Designing a minibinder against RadC

An arginine stands out from one helix of the target, the DNA repair protein RadC, beside a hydrophobic patch edged with other charged side chains. A 67-residue minibinder is modelled against this site.

Target sequence: MSKQEEVIQLMKNPVPKKRVGIIKTQIIKEGSLLYEVRRFKTPGEAAGLVKGLFEYADREMMVVVSLDAKNTPLAVEIVSVGTVNSCLVQIREIFKHAILDNAVNIICFHNHPSGIPEPSQEDLDVTKRLEEAGRLLGIGLLDHIILGEDGQYVSLQEEKRIKNGYIDLQMKEDFQL

Starting binder: MRPFSPLPGASPDENAARFGRWARRVIRAARRELSPELADEVIEALLEYAEHEGFERVAAAIRRVLQ

A model of the two together, with the target as the first chain:
């Protein structure tokens, strides 16, 4: 059984890891992901947390990671399964769970089953709506990362489509302590 | 705006009042600054949080805002 084999492998891992819960509805923990014990500093590190959730996806799926003030993951939520477009993505669903997690920032991920991670206009429109709502709720959109084939991704923060820069916020916060 | 965070050790009634005050500020800003559709989505997220936490008076107030 592949899940038992994964647990056995993780038990043998010499590097300690923190856990973050995978939630779906009503903040009921569905499972957990292991990750390295440190803050996210790059889009690649953030993509690494969730890439396993997308590995067997045969359709578009959206995942949201809620973060505390130090950009440590609080929860990983699978928000939607199916075609991701502006009319199917509910801002209410994304922020409902982020508020429940006491998040300060979120990172959104979704995949393109085509394997090509270039953003569509709908992806850009959703990103703008997430930024606007997040500003008022105090839960900033740190990045929106689109996953493609073979570890490829596009970070809309790196593409300068998102005004916040979580890499810069992390460095400023660490420095100001 | 700052995000809402429950105060550790506070009673549910204290956190309901804190959430209600914060939510009122968010609702006013959303109605002023966002499209009506996006404002309603933000307000609905606030309602679902209040319902989840059992903040019944706050939830009732938010429902009236959405009608």
């Amino acid at each position: 059984m592949s899940k038992q084999e994964e647990v056995i492998q993780l038990m043998k891992n010499p590097v300690p890891k923190k856990r973050v819960g995978i939630i779906k509805t009503q903040i009921i923990k569905e499972g957990s992901l292991l990750y390295e014990v440190r803050r996210f500093k790059t889009p690649g590190e953030a993509a690494g947390l969730v890439k396993g959730l997308f590995e067997y996806a045969d359709r578009e799926m959206m995942v949201v990671v809620s973060l505390d003030a130090k950009n440590t993951p609080l929860a990983v939520e699978i928000v939607s399964v199916g075609t991701v477009n502006s009319c199917l993505v509910q801002i209410r669903e994304i922020f409902k769970h982020a508020i429940l997690d006491n998040a300060v920032n979120i990172i959104c991920f979704h995949n393109h089953p085509s394997g090509i991670p270039e953003p569509s206009q709908e992806d850009l429109d959703v990103t703008k709506r997430l930024e606007e709502a997040g500003r008022l709720l105090g839960i900033g959109l740190l990045d929106h990362i689109i996953l493609g084939e073979d570890g490829q991704y596009v970070s809309l923060q790196e593409e300068k489509r998102i005004k916040n820069g979580y890499i810069d916020l992390q460095m400023k916060e660490d420095f100001q302590l | 705006m700052r995000p809402f965070s429950p105060l550790p050790g506070a009673s549910p009634d204290e956190n309901a009042a804190r959430f209600g005050r914060w939510a009122r500020r968010v609702i006013r800003a959303a109605r002023r600054e966002l499209s009506p559709e996006l404002a309603d989505e933000v307000i609905e997220a606030l309602l679902e949080y209040a319902e989840h936490e059992g903040f019944e008076r706050v939830a009732a107030a938010i429902r009236r805002v959405l009608q």

All structures and outcomes here are computed predictions, untested by experiment. Each variant is compared with the reference, the best design so far. Replaced residues belong to the binder, and the residues they touch belong to RadC.

Variant 1. What follows from changing proline 3 to isoleucine and proline 6 to asparagine? In the binder's opening loop, Pro3 rests on Gly138 and Pro6 grazes Asn102.

Result: Predicted binding is much weaker, with no reliable placement of the binder. The prolines may stiffen the loop.

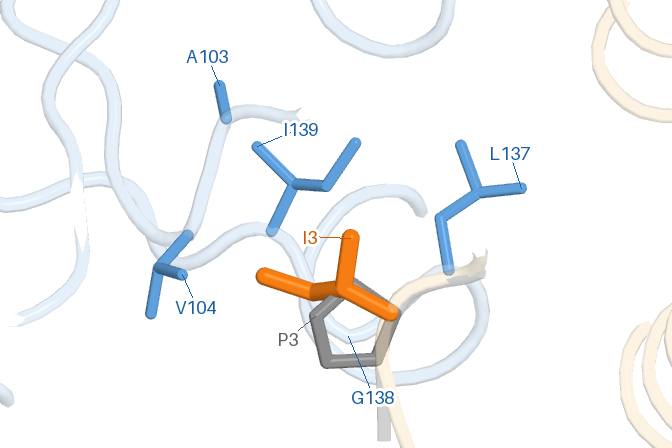
Proline 3 to isoleucine near RadC Val104 and Gly138, with the old side chain gray, the new orange and target residues blue. Dashes in these pictures mark polar contacts in a single prediction; the description keeps to bonds found in a majority of the models.

Variant 2. How do glutamate 33 to phenylalanine and leucine 38 to glutamate fare? Glu33 forms a salt bridge with Arg135, while Leu38, in the binder's second helix, lies against Ile91, Arg129 and Glu132.

Result: The predicted effect is strongly negative, leaving the pose uncertain. Losing the bridge or placing negative charge beside RadC's Glu132 could be responsible.

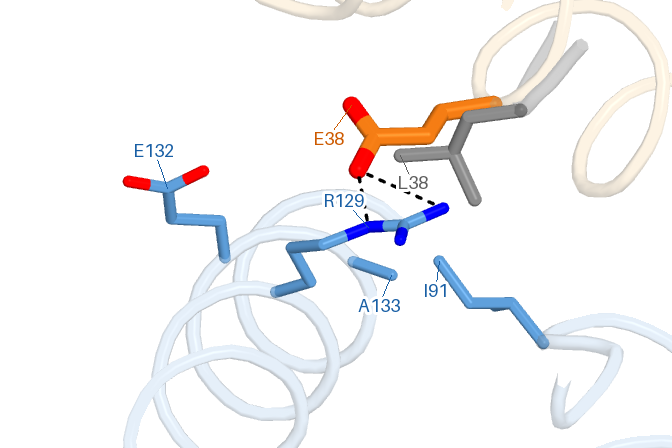
Leucine 38 to glutamate, with RadC Ile91, Arg129 and Glu132.

Variant 3. What about glutamate 41 to arginine and glutamate 44 to arginine? Glu41 touches Ile91, hydrogen-bonds to its backbone and pairs with Arg129. Glu44 pairs with Arg92, the site's prominent arginine.

Result: No dependable complex emerges, and predicted binding is far weaker. The target's arginines probably repel the new positive charges.

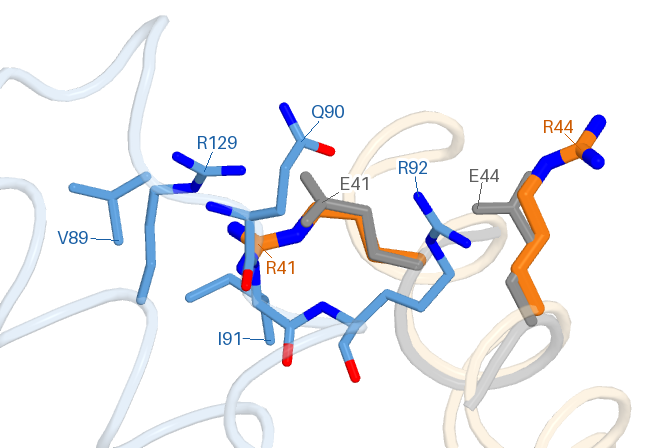
Glutamates 41 and 44 to arginine, with RadC Arg92 and Arg129.

Variant 4. What happens with phenylalanine 4 to leucine and leucine 46 to glutamate? Phe4 brushes Asn102, and Leu46 brushes Ile99 and Leu137.

Result: Predicted binding weakens sharply and the placement becomes doubtful. Such light contacts explain little, though a charge at 46 might disturb the binder's core.

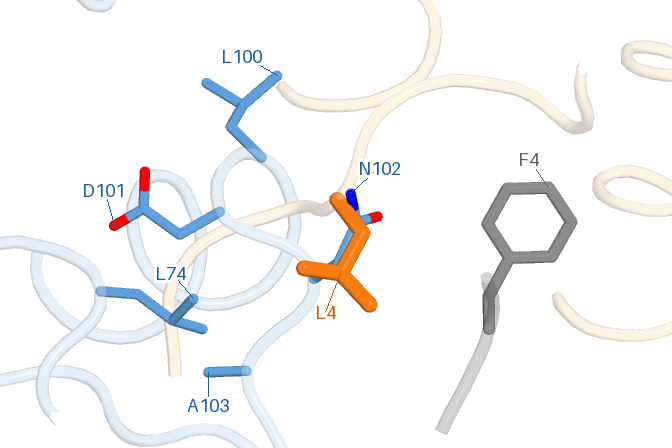
Phenylalanine 4 to leucine near RadC Asn102.

Variant 5. What comes of arginine 2 to lysine and leucine 34 to phenylalanine? Arg2 skims Leu137 and Gly138. Leu34, between the binder's helices, sits on Glu132 and Leu136.

Result: The pair has a large negative predicted effect, with no trustworthy pose. Lysine preserves the charge, so the bulky ring is the likelier suspect.

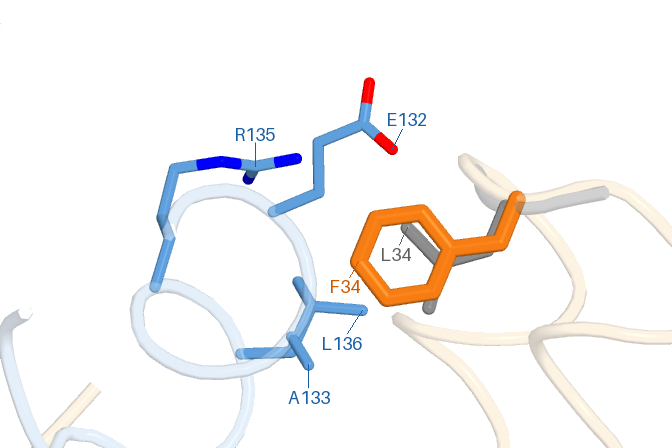
Leucine 34 to phenylalanine, with RadC Glu132 and Leu136.

Variant 6. How does the design respond to alanine 29 to isoleucine and alanine 45 to glycine? Ala29, in the first helix, meets Leu136, and Ala45 meets Arg92 and Phe95.

Result: The binder finds no clear position, and predicted binding is much weaker. Isoleucine may crowd the target, while glycine may loosen the helix.

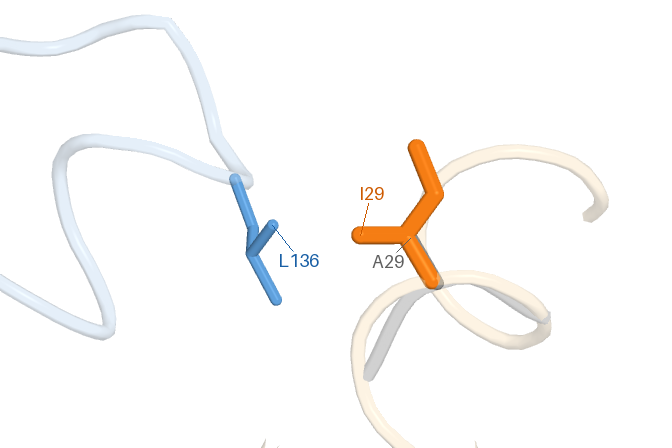
Alanine 29 to isoleucine beside RadC Leu136.

Variant 7. What do tryptophan 22 to leucine and glutamate 53 to asparagine do? Trp22 covers Leu137, while Glu53 just reaches Leu100.

Result: The predicted effect is heavily negative and the pose unresolved. Losing the large ring plausibly leaves a hydrophobic gap.

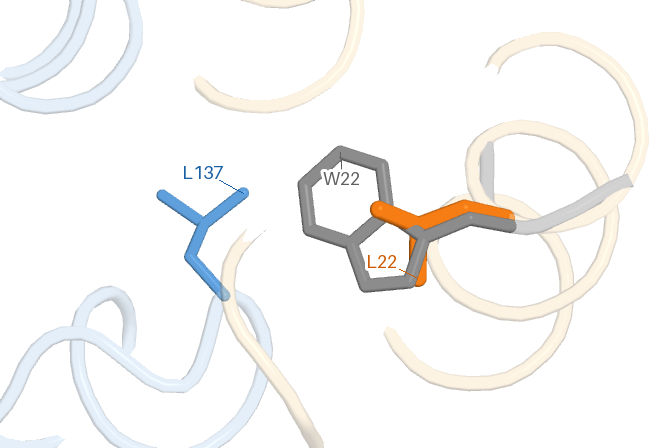
Tryptophan 22 to leucine beside RadC Leu137.

Variant 8. What is the effect of glutamate 41 to asparagine and glutamate 48 to aspartate? Glu41 contacts Ile91 and Arg129. Glu48 forms salt bridges with Arg92 and Lys96 but lies near the like-charged Glu93.

Result: Far weaker binding is predicted, without a credible pose. Both side chains shorten, and either might fall short of its partners.

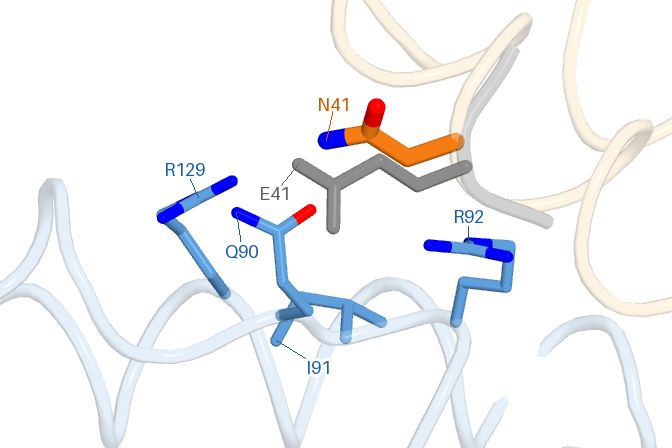
Glutamate 41 to asparagine near RadC Ile91 and Arg129.

Variant 9. How do leucine 38 to methionine and alanine 45 to tyrosine compare? Leu38 nestles against Ile91, Arg129 and Glu132, and Ala45 against Arg92 and Phe95.

Result: Predicted binding drops steeply, and the arrangement is uncertain. Tyrosine probably cannot fit where a methyl group already meets the target.

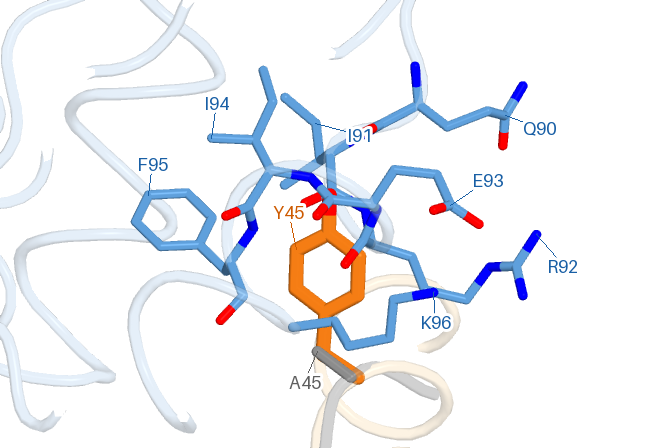
Alanine 45 to tyrosine, with RadC Arg92 and Phe95.

Variant 10. What follows from arginine 2 to glutamate and glutamate 48 to aspartate? Arg2 lightly touches Leu137 and Gly138, while Glu48 bridges to Arg92 and Lys96, close to Glu93.

Result: Predicted binding is stronger, and this becomes the reference. Glu2 keeps the same light contacts. Asp48 retains the Arg92 bridge, touches Lys96 without bridging, and no longer sits near Glu93. Reduced repulsion may help, though either replacement could be responsible. Asparagine 41 now looks the likelier problem in variant 8.

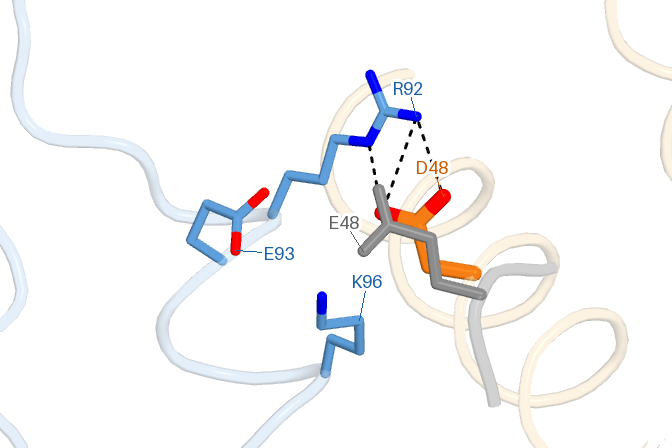
Glutamate 48 to aspartate, with RadC Arg92, Glu93 and Lys96.

Variant 11. What about proline 3 to lysine and valine 26 to leucine? Pro3 lies on Gly138, and Val26 grazes Leu136 and Leu137.

Result: The predicted effect is strongly negative, with no settled pose. Loop stiffness may again be lost, or leucine may crowd the interface.

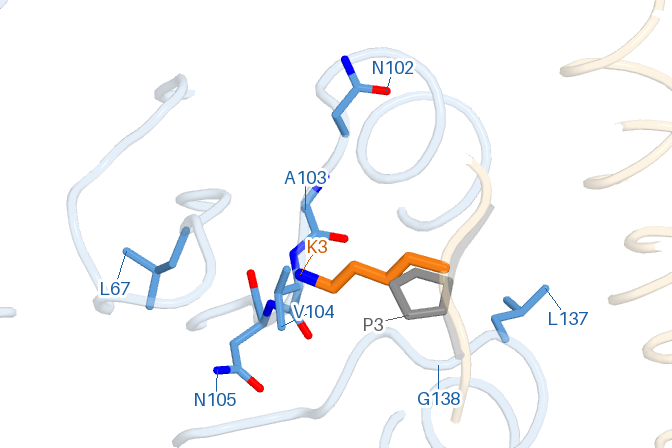
Proline 3 to lysine near RadC Val104 and Gly138.

Variant 12. What happens with glutamate 33 to arginine and leucine 38 to isoleucine? Glu33 pairs with Arg135, and Leu38 contacts Ile91, Arg129 and Glu132.

Result: Binding is predicted to be much weaker, and placement is unreliable. Attraction to RadC's Arg135 likely becomes repulsion, and isoleucine's different branching may fit poorly.

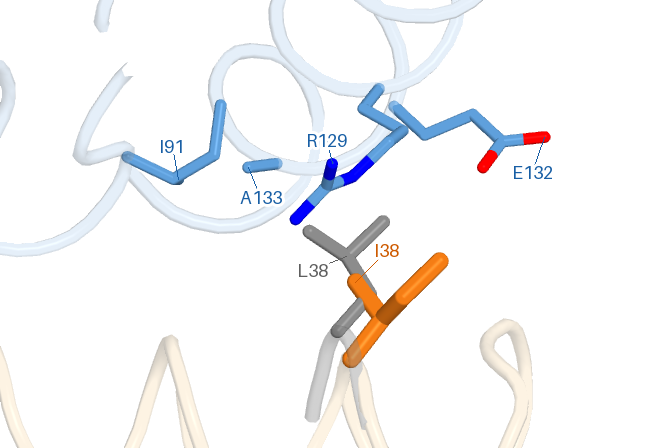
Leucine 38 to isoleucine, with RadC Ile91, Arg129 and Glu132.

Variant 13. How do alanine 29 to leucine and leucine 38 to alanine fare? Ala29 touches Leu136, while Leu38 spans Ile91, Arg129 and Glu132.

Result: No convincing pose remains, and predicted binding is far weaker. The swap may overfill one spot and hollow out the other.

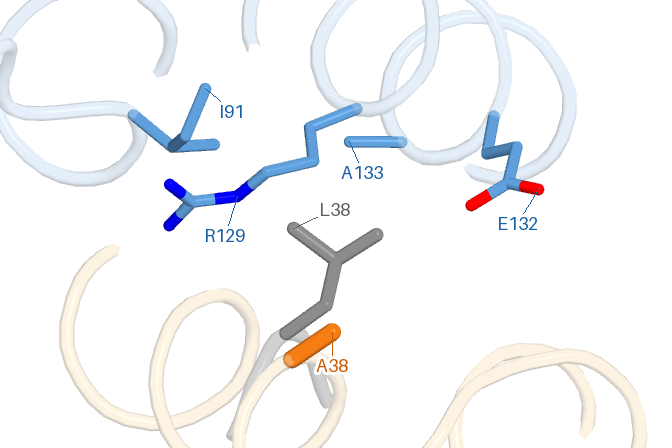
Leucine 38 to alanine, with RadC Ile91, Arg129 and Glu132.

Variant 14. What comes of glutamate 2 to aspartate and leucine 34 to alanine? Glu2 brushes Leu137 and Gly138, and Leu34 rests on Glu132 and Leu136.

Result: Predicted binding is weaker. Asp2 keeps its faint contacts, but Ala34 hardly reaches its partners, and the binder's Ala30 takes over from Ala29 against Leu136. Thinner packing is the probable cause.

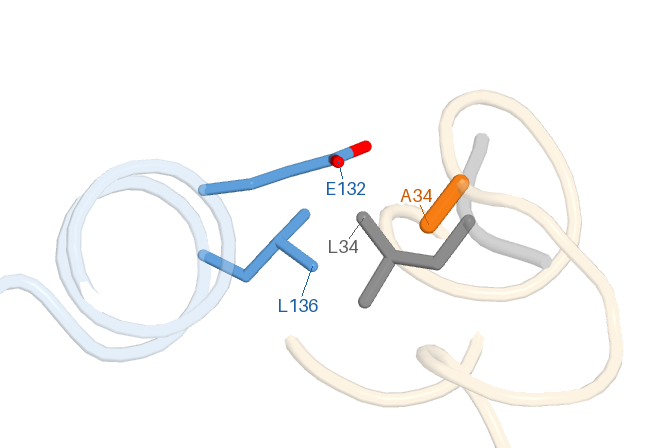
Leucine 34 to alanine, with RadC Glu132 and Leu136.

Variant 15. What do glutamate 41 to glutamine and glutamate 44 to glutamine do? In the current reference, Glu41 touches Ile91 and hydrogen-bonds to its backbone, while Glu44 forms a salt bridge with Arg92.

Result: The predicted effect is positive, making this the reference. Gln41 still touches Ile91 but loses the hydrogen bond. Gln44 lies against Arg92 and hydrogen-bonds to it, and the binder's Ala45 gains contact with Lys96. Negative charge appears dispensable here, and glutamine may suit because it keeps glutamate's reach without arginine's repulsion.

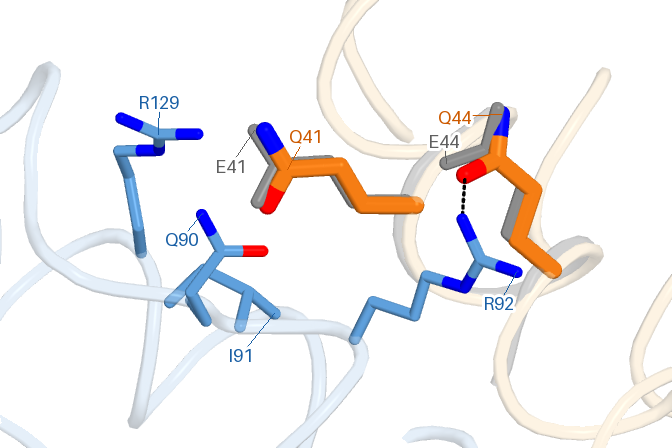
Glutamates 41 and 44 to glutamine, with RadC Ile91 and Arg92.

Variant 16. What is the effect of leucine 34 to glutamine and glutamate 53 to proline? Leu34 sits against Glu132 and Leu136, and Glu53 skims Leu100.

Result: Predicted binding weakens greatly, leaving the pose in doubt. Polar glutamine may cover RadC's Leu136 poorly, and proline may disrupt the second helix.

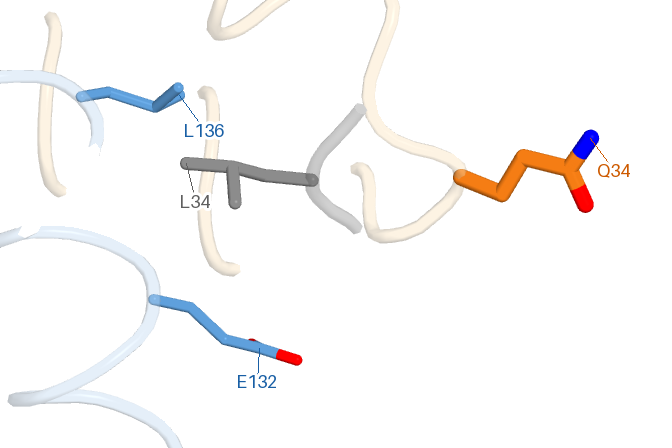
Leucine 34 to glutamine, with RadC Glu132 and Leu136.

Variant 17. What follows from methionine 1 to proline and glutamine 44 to tyrosine? Met1 rests on Leu136, and Gln44 touches and hydrogen-bonds to Arg92.

Result: Stronger binding is predicted, and both replacements are kept. Pro1 only grazes Arg135, Leu136 and Gly138. Tyr44 lies against Arg92 without the hydrogen bond. Aromatic rings often pair well with arginine, but the contacts do not settle which replacement helps.

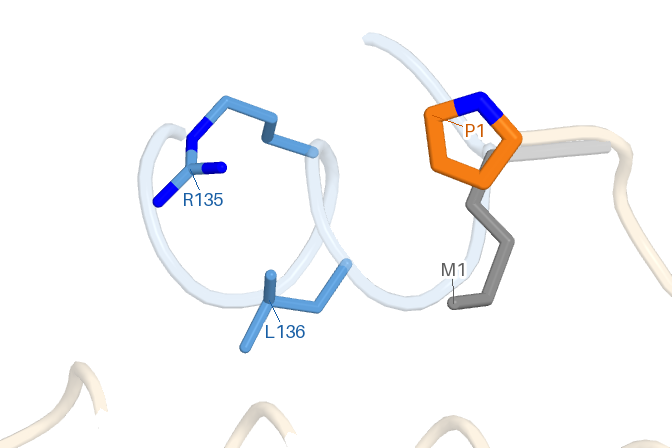
Methionine 1 to proline near RadC Arg135 and Leu136.

Variant 17 is the best overall, with a confidently modelled interface and far stronger predicted binding than the start. It carries forward Pro1, Glu2, Gln41, Tyr44 and Asp48.

Final binder: PEPFSPLPGASPDENAARFGRWARRVIRAARRELSPELADQVIYALLDYAEHEGFERVAAAIRRVLQ

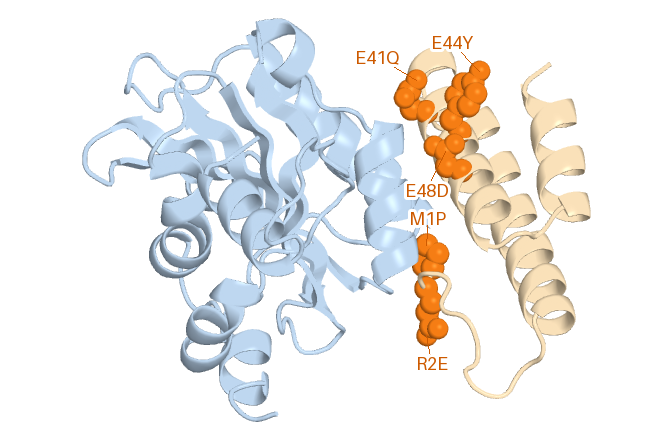
The final complex, with RadC pale blue, the binder pale orange and side chains differing from the start as orange spheres.

Because replacements come in pairs, preferences at single positions remain inferences. The predictions favor a closely fitted hydrophobic face: binder Trp22 and Val26 on RadC Leu137, Leu34 on Leu136, and Leu38 on Ile91, with small alanines at 29 and 45 and proline at 3. Binder Val42, Tyr49 and His52, never varied, extend this face over the target's Ala133, Ile99 and Leu100.

Along the charged edge, they favor binder Glu33 opposite RadC Arg135, a neutral glutamine at 41 against Ile91, and Tyr44 and Asp48 around Arg92. They disfavor positive charges facing the target's arginines, bulk at 29 or 45, reshaping the leucines at 34 and 38, and glycine or proline in the binder's second helix.